Heavy and light chain edits on an antibody Fv against a ChuX/HutX family protein

What stands out on this site is a single glutamate in a loop of the target, reached by basic side chains from both antibody chains. Around it are an alanine-rich helix end, a second helix carrying both acids and a lysine, and a strongly basic loop. The target is a ChuX/HutX family heme-like substrate-binding protein from Betaproteobacteria, and the sequence may be one domain of it. The binder is an antibody Fv.

Target: MREDAVEQLLRRAAAIEAPIMVFAGNGGMIQIHTGPVRNVQVVGDWLNVLDPDFNLHLRTDLIAEAWVTRKPGDNGVVSSLELFDERGESLATFFGERKPGRPERAEWVKLLGELPPQEKADVA
Starting design, heavy then light: VH: EVQLVESGGGVVQPGGSLRLSCAASGFTDDISLNHWVRQAPGKGLEWVSVIYWDSSHIYYADSVKGRFSISRDDSKNSLYLQMNSLRTEDTALYYCAKKWASYDSSNPNTYKVKEVWGQGTTVTVSS VL: QSVLTQPPSASGTPGQRVTISCSGSSSDLDIDFVNWYQQLPGTAPKLLIYSALVRASGVPDRFSGSKSGTSASLAISGLQSEDEADYYCAARDYSGGRVFGGGTKLTVL

Predicted complex (target, then binder):
């Protein structure tokens, strides 16, 4: 498992000014945030975004799999980072912010392409 | 503490060339954006160019495209601006600036954006 | 080309609150990433606010940023004589370039 992939993504997005979208939800709802990442804080197993207009609190120890996906969209390929727990349930999905009618930002594609590949440790 | 020092400015005739350097000290992170910004005498700030830490993405202001080239050398912790076909309107104080993110000593456990500028190097293009 | 517009000047007396606006000319500008800079005479610019809302380290609490629609504002409360300087907003555009506003000369009366 890539323990720091999401942490690296958020820190790098802030450093290179790459705005993001974050989807979080369950079988009955999805909450969406769009915007920059400004303040990132790690406390124990919690990865936190503590921006004036955005709060995210993510248990990184619960991430079992992280996948980069690329799918066709109306304005070209849309790339995401999808996080899953040990049960295969979605924890969160990250996209680059897109302006209407425009392709995804080049800096987002760069950030995803530079994440370490997902590995799952076999300790059984 | 991160510090930037520009050099390579001078007086040159129109059509001439200069190469500016920006030496960084105290920088230990591997992810940054590196900019050149200029300020003509008595005027405001004008962005010139940016290069990513790995040179994968480079952007230029329209006023300098095709004439200026930004580059970097990790082994010397240095940023460069090669300026060709210089014009009188390129006369300015040229700053380098570095933006990155790291833990903030004033707010422990908080990862924040940092930005440092040099003091600039003067380029004068006149005949 | 995208343009950031600032008032060319602003003024206030010590202790007052002053705001400086920054308006974008096009939707290609990333107003959520507006940075604010202070430039004292004869010195390099210093980052005050990044990503429209967040104070850089070491910047006094009396400086704050806000955003609304396609514009951003810098507010200086408790104005002091050392706040007399030029102030610039800057933003990236969607294509990866950057733009500075024309600057605002703040006079403390």
């Amino acid at each position: 498992m890539r323990e720091d992939a999401v942490e690296q993504l958020l820190r790098r997005a802030a450093a290179i000014e790459a705005p993001i979208m974050v989807f979080a939800g369950n079988g009955g709802m999805i909450q969406i945030h769009t915007g920059p990442v400004r303040n990132v804080q790690v406390v124990g197993d919690w990865l936190n975004v503590l921006d004036p207009d955005f709060n995210l609190h993510l248990r990184t120890d619960l991430i079992a799999e992280a996948w980069v996906t690329r799918k066709p969209g109306d304005n070209g390929v849309v790339s995401s980072l999808e996080l899953f727990d040990e049960r295969g349930e979605s924890l969160a999905t990250f996209f680059g912010e897109r302006k209407p009618g425009r392709p995804e930002r080049a800096e987002w594609v760069k950030l995803l392409g530079e994440l370490p590949p997902q590995e799952k440790a076999d300790v059984a | 503490e991160v510090q930037l020092v520009e050099s390579g400015g001078g007086v040159v005739q129109p059509g001439g060339s200069l190469r500016l350097s920006c030496a960084a000290s105290g920088f230990t992170d591997d992810i940054s954006l590196n900019h050149w910004v200029r300020q003509a005498p008595g005027k405001g700030l004008e962005w010139v160019s940016v290069i990513y830490w790995d040179s994968s993405h480079i952007y230029y202001a329209d006023s300098v495209k095709g004439r200026f080239s930004i580059s970097r050398d990790d082994s010397k912790n240095s940023l460069y601006l090669q300026m060709n076909s210089l014009r009188t309107e390129d006369t300015a104080l040229y700053y380098c600036a570095k933006k990155w993110a790291s833990y903030d000593s004033s707010n422990p456990n908080t990862y924040k954006v940092k930005e440092v500028w040099g003091q600039g190097t003067t380029v004068t293009v006149s005949s | 080309q995208s343009v950031l517009t600032q008032p060319p000047s602003a003024s206030g007396t010590p202790g007052q609150r002053v705001t400086i606006s920054c308006s974008g000319s096009s939707s290609d500008l990333d107003i959520d990433f507006v940075n604010w800079y202070q430039q004292l005479p004869g010195t390099a610019p210093k980052l005050l606010i990044y990503s429209a809302l967040v104070r850089a380290s070491g910047v006094p609490d009396r400086f704050s940023g806000s955003k609304s629609g396609t514009s951003a504002s810098l507010a200086i409360s408790g104005l002091q004589s050392e706040d007399e300087a030029d102030y610039y907003c800057a933003a990236r555009d969607y294509s990866g370039g950057r733009v500075f506003g024309g600057g605002t000369k703040l006079t403390v009366l």

Numbering is sequential along each chain, not an antibody scheme. Structures and binding outcomes alike were computed from modelled complexes; nothing here was measured.

That glutamate is target E17. In the starting model, heavy K99 and light R98 formed salt bridges with it. The heavy chain also covered target I16 and K110, while the light chain lay over target P36, R38 and the basic loop around R102. Each candidate below was built on the reference, meaning the best design so far.

The first candidate was heavy D54N/P108A. Under the D54N/P108A variant, interaction with the target was predicted to be disfavoured, so the reference stayed as it was. D54, in CDR-H2, had a salt bridge with target K110 but also sat near the acidic target E114. N54 lost the salt bridge and kept only a marginal approach to E114. In CDR-H3, A108 gained a backbone hydrogen bond to target Q41, where P108 had made no steady contact. Swapping a charged side chain for a neutral one may have cost something at K110, but the pair of edits can't be separated.

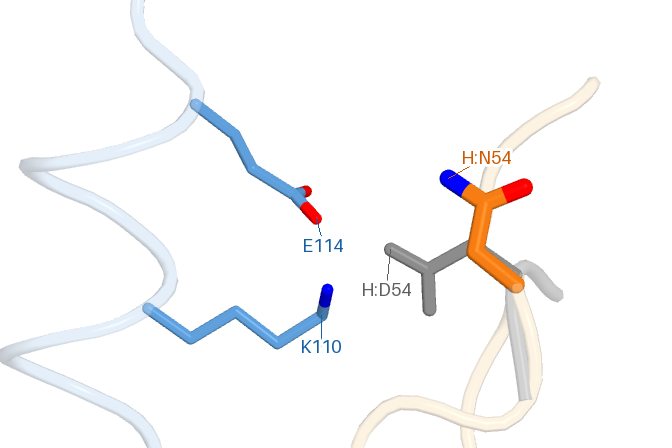
Heavy D54N, with the old side chain in gray, the new one in orange and target residues K110 and E114 in blue. Each close-up shows one of several predicted models, with close polar atoms joined by dashes; some don't hold up in repeat predictions, and the text doesn't count them.

Next came heavy L33I with light L29R/F33W/Y94P. These edits together seemed to diminish predicted affinity, and by a large margin; none was kept. Heavy L33 (CDR-H1) had covered target I16, light F33 (CDR-L1) had nestled among target E17, A18, P19 and P36, and light L29 had only grazed target K99. Light Y94 (CDR-L3) had lain against target K99, R102 and R105. The model settled on no trustworthy placement for the variant, so its new contacts can't be read. Y94P removed an aromatic ring from that basic patch, which may have contributed.

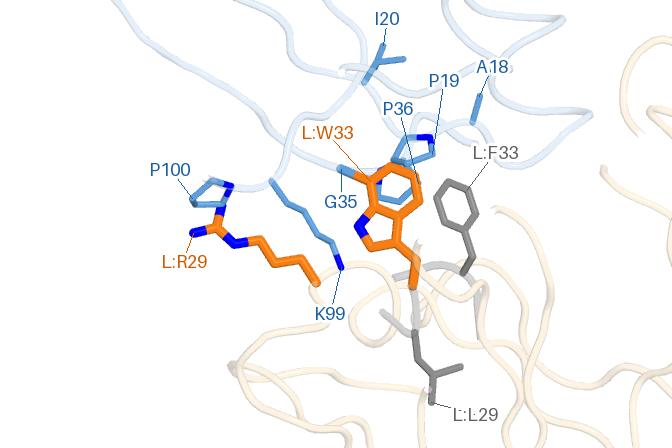
Light F33W and L29R, shown with target residues A18, P19, I20, G35, P36, K99 and P100.

The third candidate was heavy L33M/D54S/Y103A with light V54M. If these edits were made, binding to the target would probably be compromised, according to the prediction, and the reference held. M33 still covered target I16, and light M54 (CDR-L2) still lay on target R38, as V54 had. S54 lost the salt bridge with target K110. Y103, in CDR-H3, had hydrogen-bonded to target R11, and A103 reached nothing. Losing that polar group may be part of the cost, though the other edits could share it.

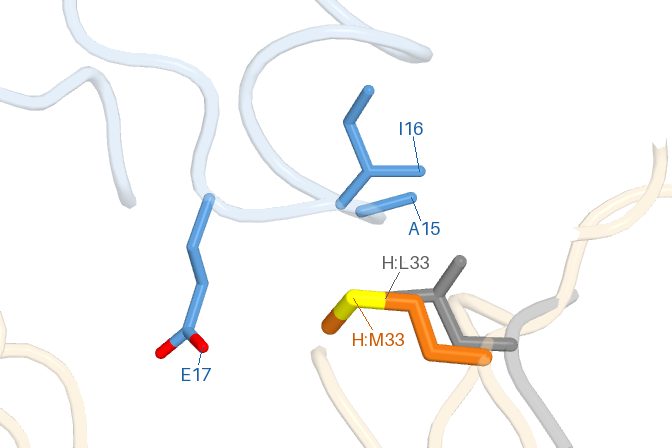
Heavy L33M, shown with target residues A15, I16 and E17.

Then heavy D54S/K112G. Under this variant, interaction with the target was predicted to be strongly disfavoured, and the reference stayed. S54 exchanged the salt bridge with target K110 for a hydrogen bond to target E114. K112, in CDR-H3, had only skimmed target R38 and N39, and G112 touched nothing. Some neighbouring contacts also went, including heavy A101 against target A15. These changes look too small to explain so large a drop.

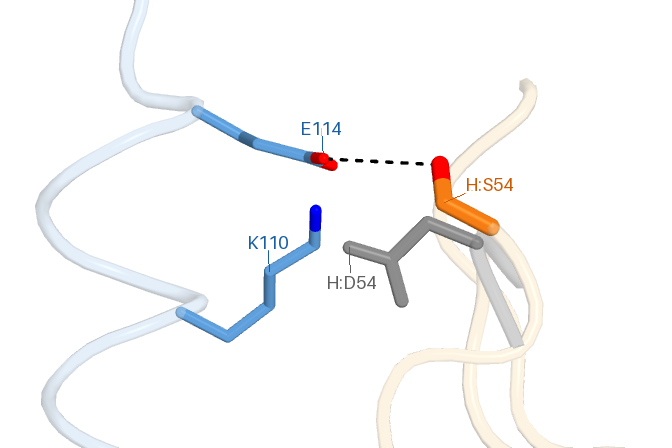
Heavy D54S, with the old binder laid onto the new pose, shown with target residues K110 and E114.

The fifth candidate was heavy W53Y with light D30R/F33W/L53F. Together the edits seemed to diminish affinity in the prediction, and the reference was unchanged. Heavy Y53 (CDR-H2) kept target K110 and gained a hydrogen bond to target E114, but lost the direct contact with target I16 that W53 had made. Light W33 kept all of F33's neighbours, and light F53 (CDR-L2) kept target R38 and P52 but not D53. The sharpest change was at light position 30 in CDR-L1: D30 had paired with target K99 and R105, whereas R30 paired with target E97 and sat near R105. Putting a positive charge beside that basic patch may have hurt.

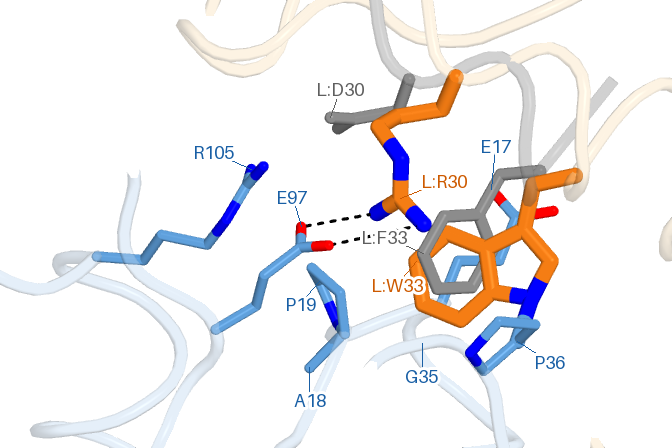
Light F33W and D30R, shown with target residues E17, A18, G35, P19, P36, E97 and R105.

Light V54L was tried alone. If V54L were made, predicted binding would probably be untouched, and it was not carried forward. In CDR-L2, V54 rested on target R38; L54 did the same and also reached target P52. Both side chains are greasy and similar in size, which probably explains the small effect.

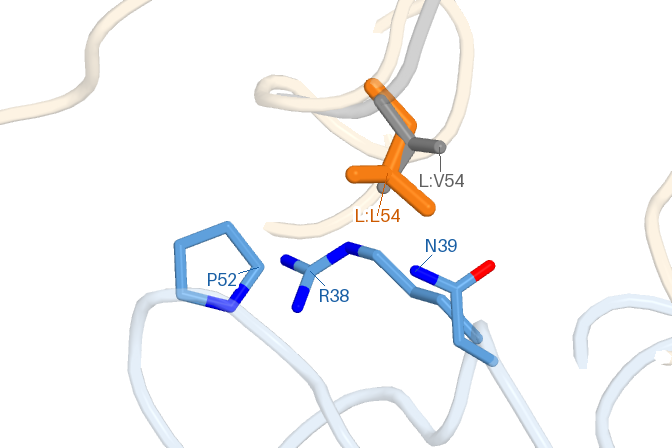
Light V54L, shown with target residues R38, N39 and P52.

Light L29F was also a single edit. Under the L29F variant, interaction with the target was predicted to be disfavoured, and the reference stayed. L29, in CDR-L1, had barely reached target K99, and F29 made no steady contact. The losses were in the rest of the loop: light S27's backbone hydrogen bond to target K99, and the salt bridges from light D28 to target R102 and from light D30 to target K99. The bulkier ring may have disturbed the loop that holds those acids.

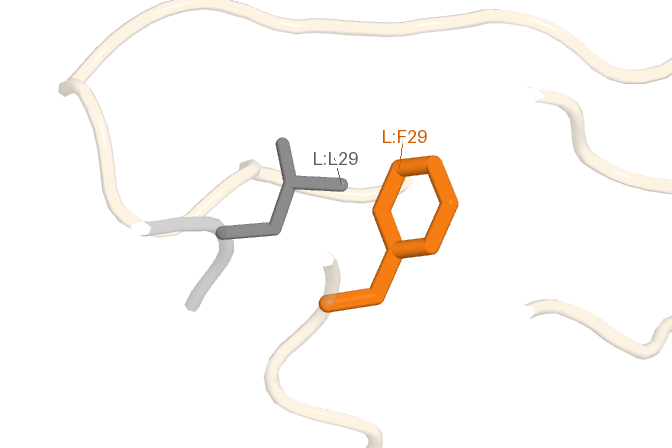
Light L29F, with no target residue close enough to be drawn.

The eighth candidate was heavy D54S/H57L/K99R with light V54I. These edits together seemed to enhance predicted affinity, and all of them became part of the reference. R99 (CDR-H3) kept K99's salt bridge with target E17 and added side-chain hydrogen bonds to the backbone of target A14 and A15. L57 (CDR-H2) spread over target A106, E107 and K110, where H57 had met only K110. S54 hydrogen-bonded to target K110 and E114, and light I54 stayed on target R38. Arginine can form more hydrogen bonds than lysine, a likely contributor, but no single edit can be given the credit.

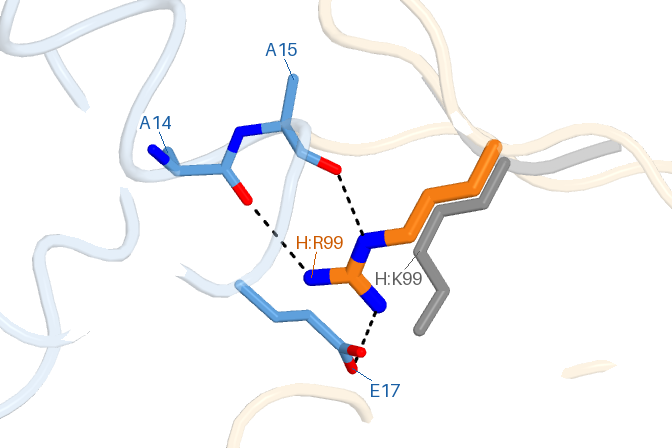
Heavy K99R, shown with target residues A14, A15 and E17.

Heavy L57M/Y59Q followed. If both were made, binding would probably be left untouched, by the prediction, and neither was adopted. M57 kept target E107 and K110 but let go of A106. Y59, also in CDR-H2, had only brushed target A106 and E107, and Q59 reached neither. Methionine is still hydrophobic, which may be why so little changed.

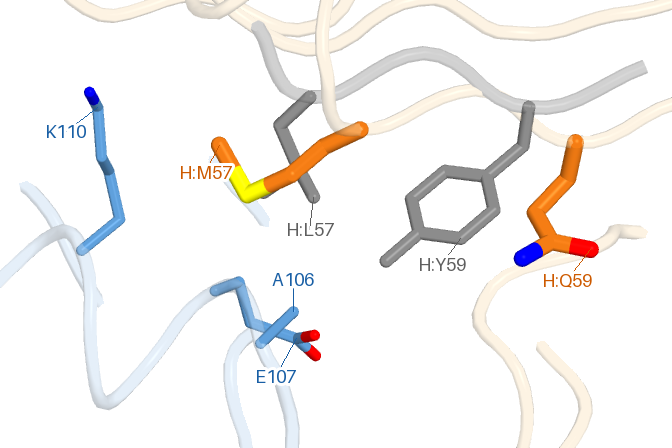
Heavy L57M and Y59Q, shown with target residues A106, E107 and K110.

Heavy N109R was tested by itself. Under the N109R variant, interaction with the target was predicted to be favoured, and R109 joined the reference. In CDR-H3, N109 had paired backbone to backbone with target V42 and lain against it. R109 kept all of that and added a salt bridge with target E7. With nothing else edited, the gain belongs to this change, and the new opposite-charge pair is its likely source.

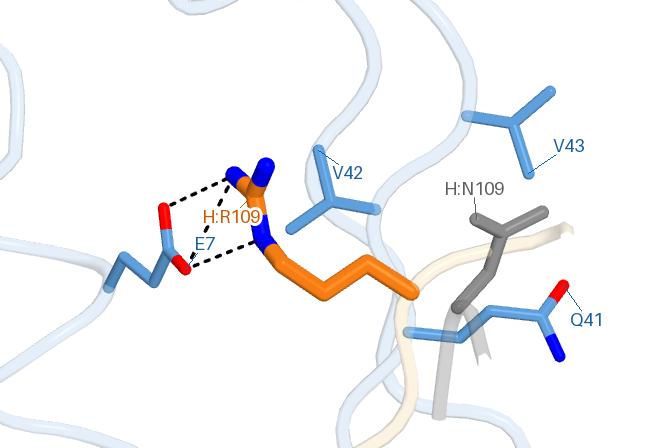
Heavy N109R, shown with target residues E7, Q41, V42 and V43.

Next was heavy S56Q/R99I with light D30N/R92Y. The set seemed to diminish predicted affinity severely, and the reference was kept. Heavy S56 (CDR-H2) had hydrogen-bonded to target K110, heavy R99 had held target E17, and light D30 had paired with target R105. Light R92 (CDR-L3) had formed a salt bridge with target E107 and a side-chain hydrogen bond to the backbone of target E17. No reliable pose emerged for the variant, so its contacts are unknown. R99I and R92Y each removed a positive charge from beside a target acid, which may have mattered.

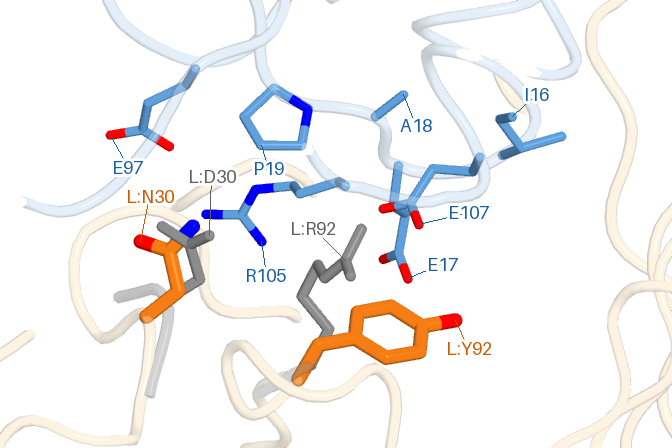
Light R92Y and D30N, with the variant laid onto the earlier design's pose, shown with target residues I16, E17, A18, P19, E97, R105 and E107.

The twelfth candidate was heavy L33F/Y59I/R99M/P108G. If these were made, predicted binding would probably be compromised, and none was carried forward. F33 kept target I16 and added E17, while I59 lost Y59's faint contacts. G108 gave up P108's contact with target Q41 and V43. M99 still lay against target E17 but lost the salt bridge and the hydrogen bonds to target A14 and A15. An uncharged side chain can't replace that charge pairing, a plausible part of the loss.

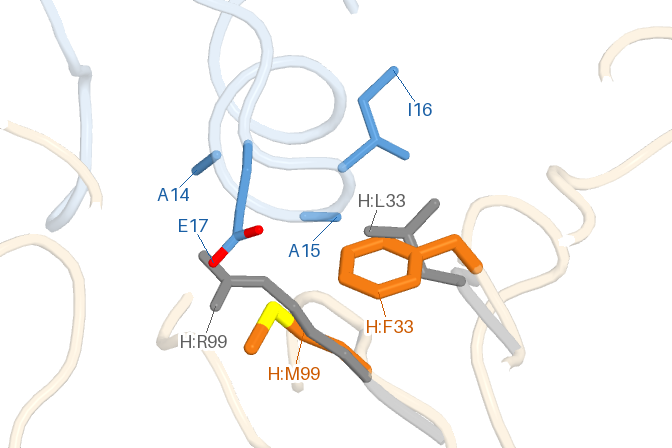
Heavy R99M and L33F, shown with target residues A14, A15, I16 and E17.

Then came heavy Y52R with light D93G. Under this pair, interaction with the target was predicted to be essentially unaffected, and the reference did not change. Y52, in CDR-H2, had touched target I16 and E107; R52 gave up I16 and formed a salt bridge with E107. Light D93 (CDR-L3) had only approached target R105, and G93 made no steady contact. The charge pair gained may have offset the greasy contact lost.

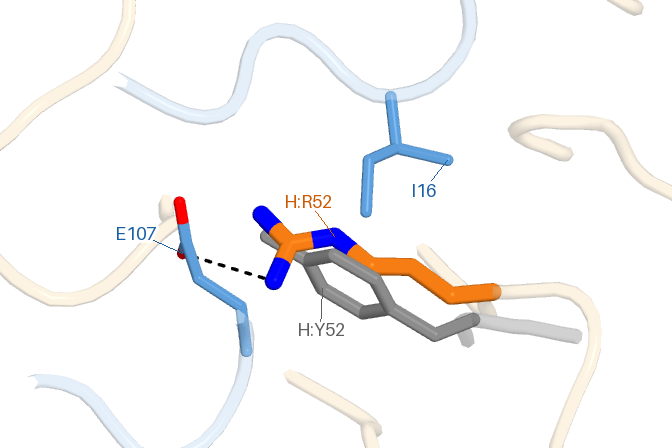
Heavy Y52R, shown with target residues I16 and E107.

Light S51G/S95D was next. The pair seemed to enhance predicted affinity, and both edits entered the reference. In CDR-L2, G51 kept the backbone hydrogen bond to target R38 but lost the side chain's contact with it. In CDR-L3, D95 came just within reach of target R102, which S95 had not met. Light F33 gained target G35, yet hydrogen bonds from heavy S56 and light S27 disappeared, as did light D30's salt bridge with target R105. An acid near a basic loop is reasonable chemistry, but the contacts don't clearly explain the gain.

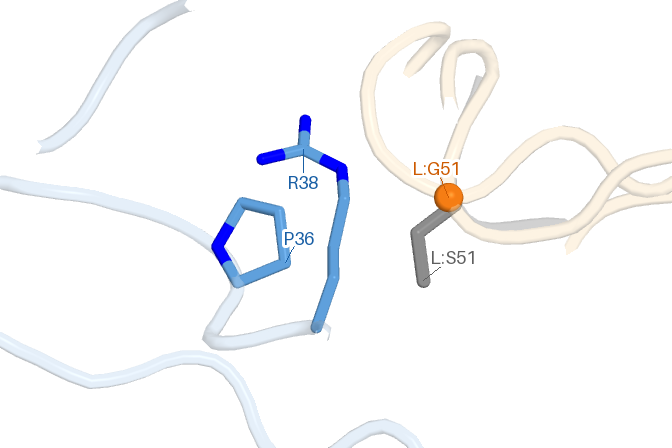
Light S51G, shown with target residues P36 and R38.

The last candidate was heavy D30E/L33M/S54W with light F33K. If these edits were made, binding would probably be badly compromised, by the prediction, and the reference stood. Heavy position 30, in CDR-H1, touched nothing before or after. M33 met target A15 and I16 only weakly, and W54 left target K110 for R12, L111 and E114. Light K33 kept target P19 and P36 but lost E17, A18 and G35. The whole pose shifted, and heavy D29 lost its salt bridge with target R11. Replacing an aromatic ring with a charged chain in a largely greasy pocket may have contributed.

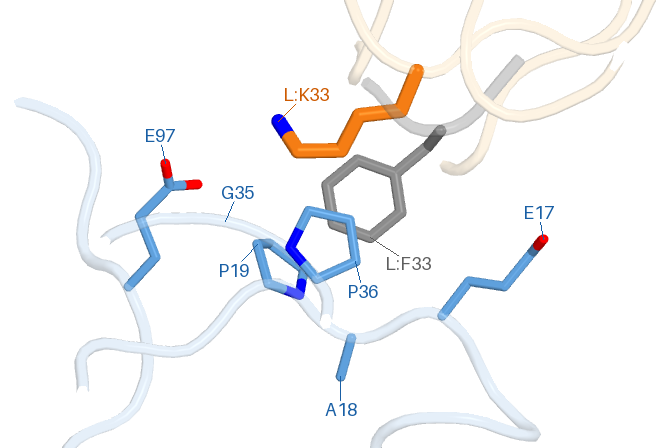
Light F33K, shown with target residues E17, A18, P19, G35, P36 and E97.

The overall best was therefore the reference that came out of light S51G/S95D. It carried heavy D54S/H57L/K99R/N109R and light S51G/V54I/S95D, and was predicted to bind far better than the starting design.

Final design, heavy then light: VH: EVQLVESGGGVVQPGGSLRLSCAASGFTDDISLNHWVRQAPGKGLEWVSVIYWSSSLIYYADSVKGRFSISRDDSKNSLYLQMNSLRTEDTALYYCAKRWASYDSSNPRTYKVKEVWGQGTTVTVSS VL: QSVLTQPPSASGTPGQRVTISCSGSSSDLDIDFVNWYQQLPGTAPKLLIYGALIRASGVPDRFSGSKSGTSASLAISGLQSEDEADYYCAARDYDGGRVFGGGTKLTVL

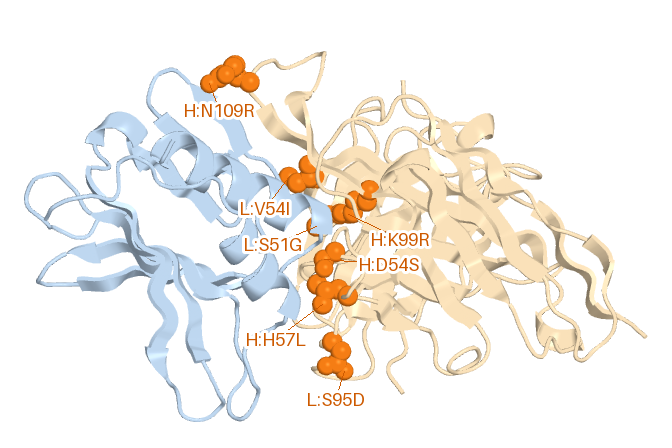
The whole final complex, with the target in pale blue, the binder in pale orange and the side chains that differ from the start as orange spheres.

As for what this target wants from a binder, the predictions favoured a basic residue at heavy 99, ideally arginine, to hold target E17 and the nearby backbone; both sets that put an uncharged residue there fared worse. The clearest lesson was arginine at heavy 109, opposite target E7, because it was tested alone. Light R92 and R98 also matched target acids, E107 and E17.

Greasy contacts matter too. Leucine at heavy 33 covered target I16, and every set that replaced it did worse, though never in isolation. Heavy 57 suited leucine, with methionine about as good in its one trial. Light 33 looked best as phenylalanine: sets with tryptophan or lysine there lost ground, again alongside other edits. Light 54 accepted valine, leucine or isoleucine over target R38.

Near target K99, R102 and R105, the predictions leaned towards acids and light Y94, and sets that removed the acid at light 30 did worse. Light L29 is best left alone, since phenylalanine there hurt by itself. Heavy 54 remains unsettled: serine appeared in both losing and winning sets, so its partners seem to matter more than the loss of the original charge.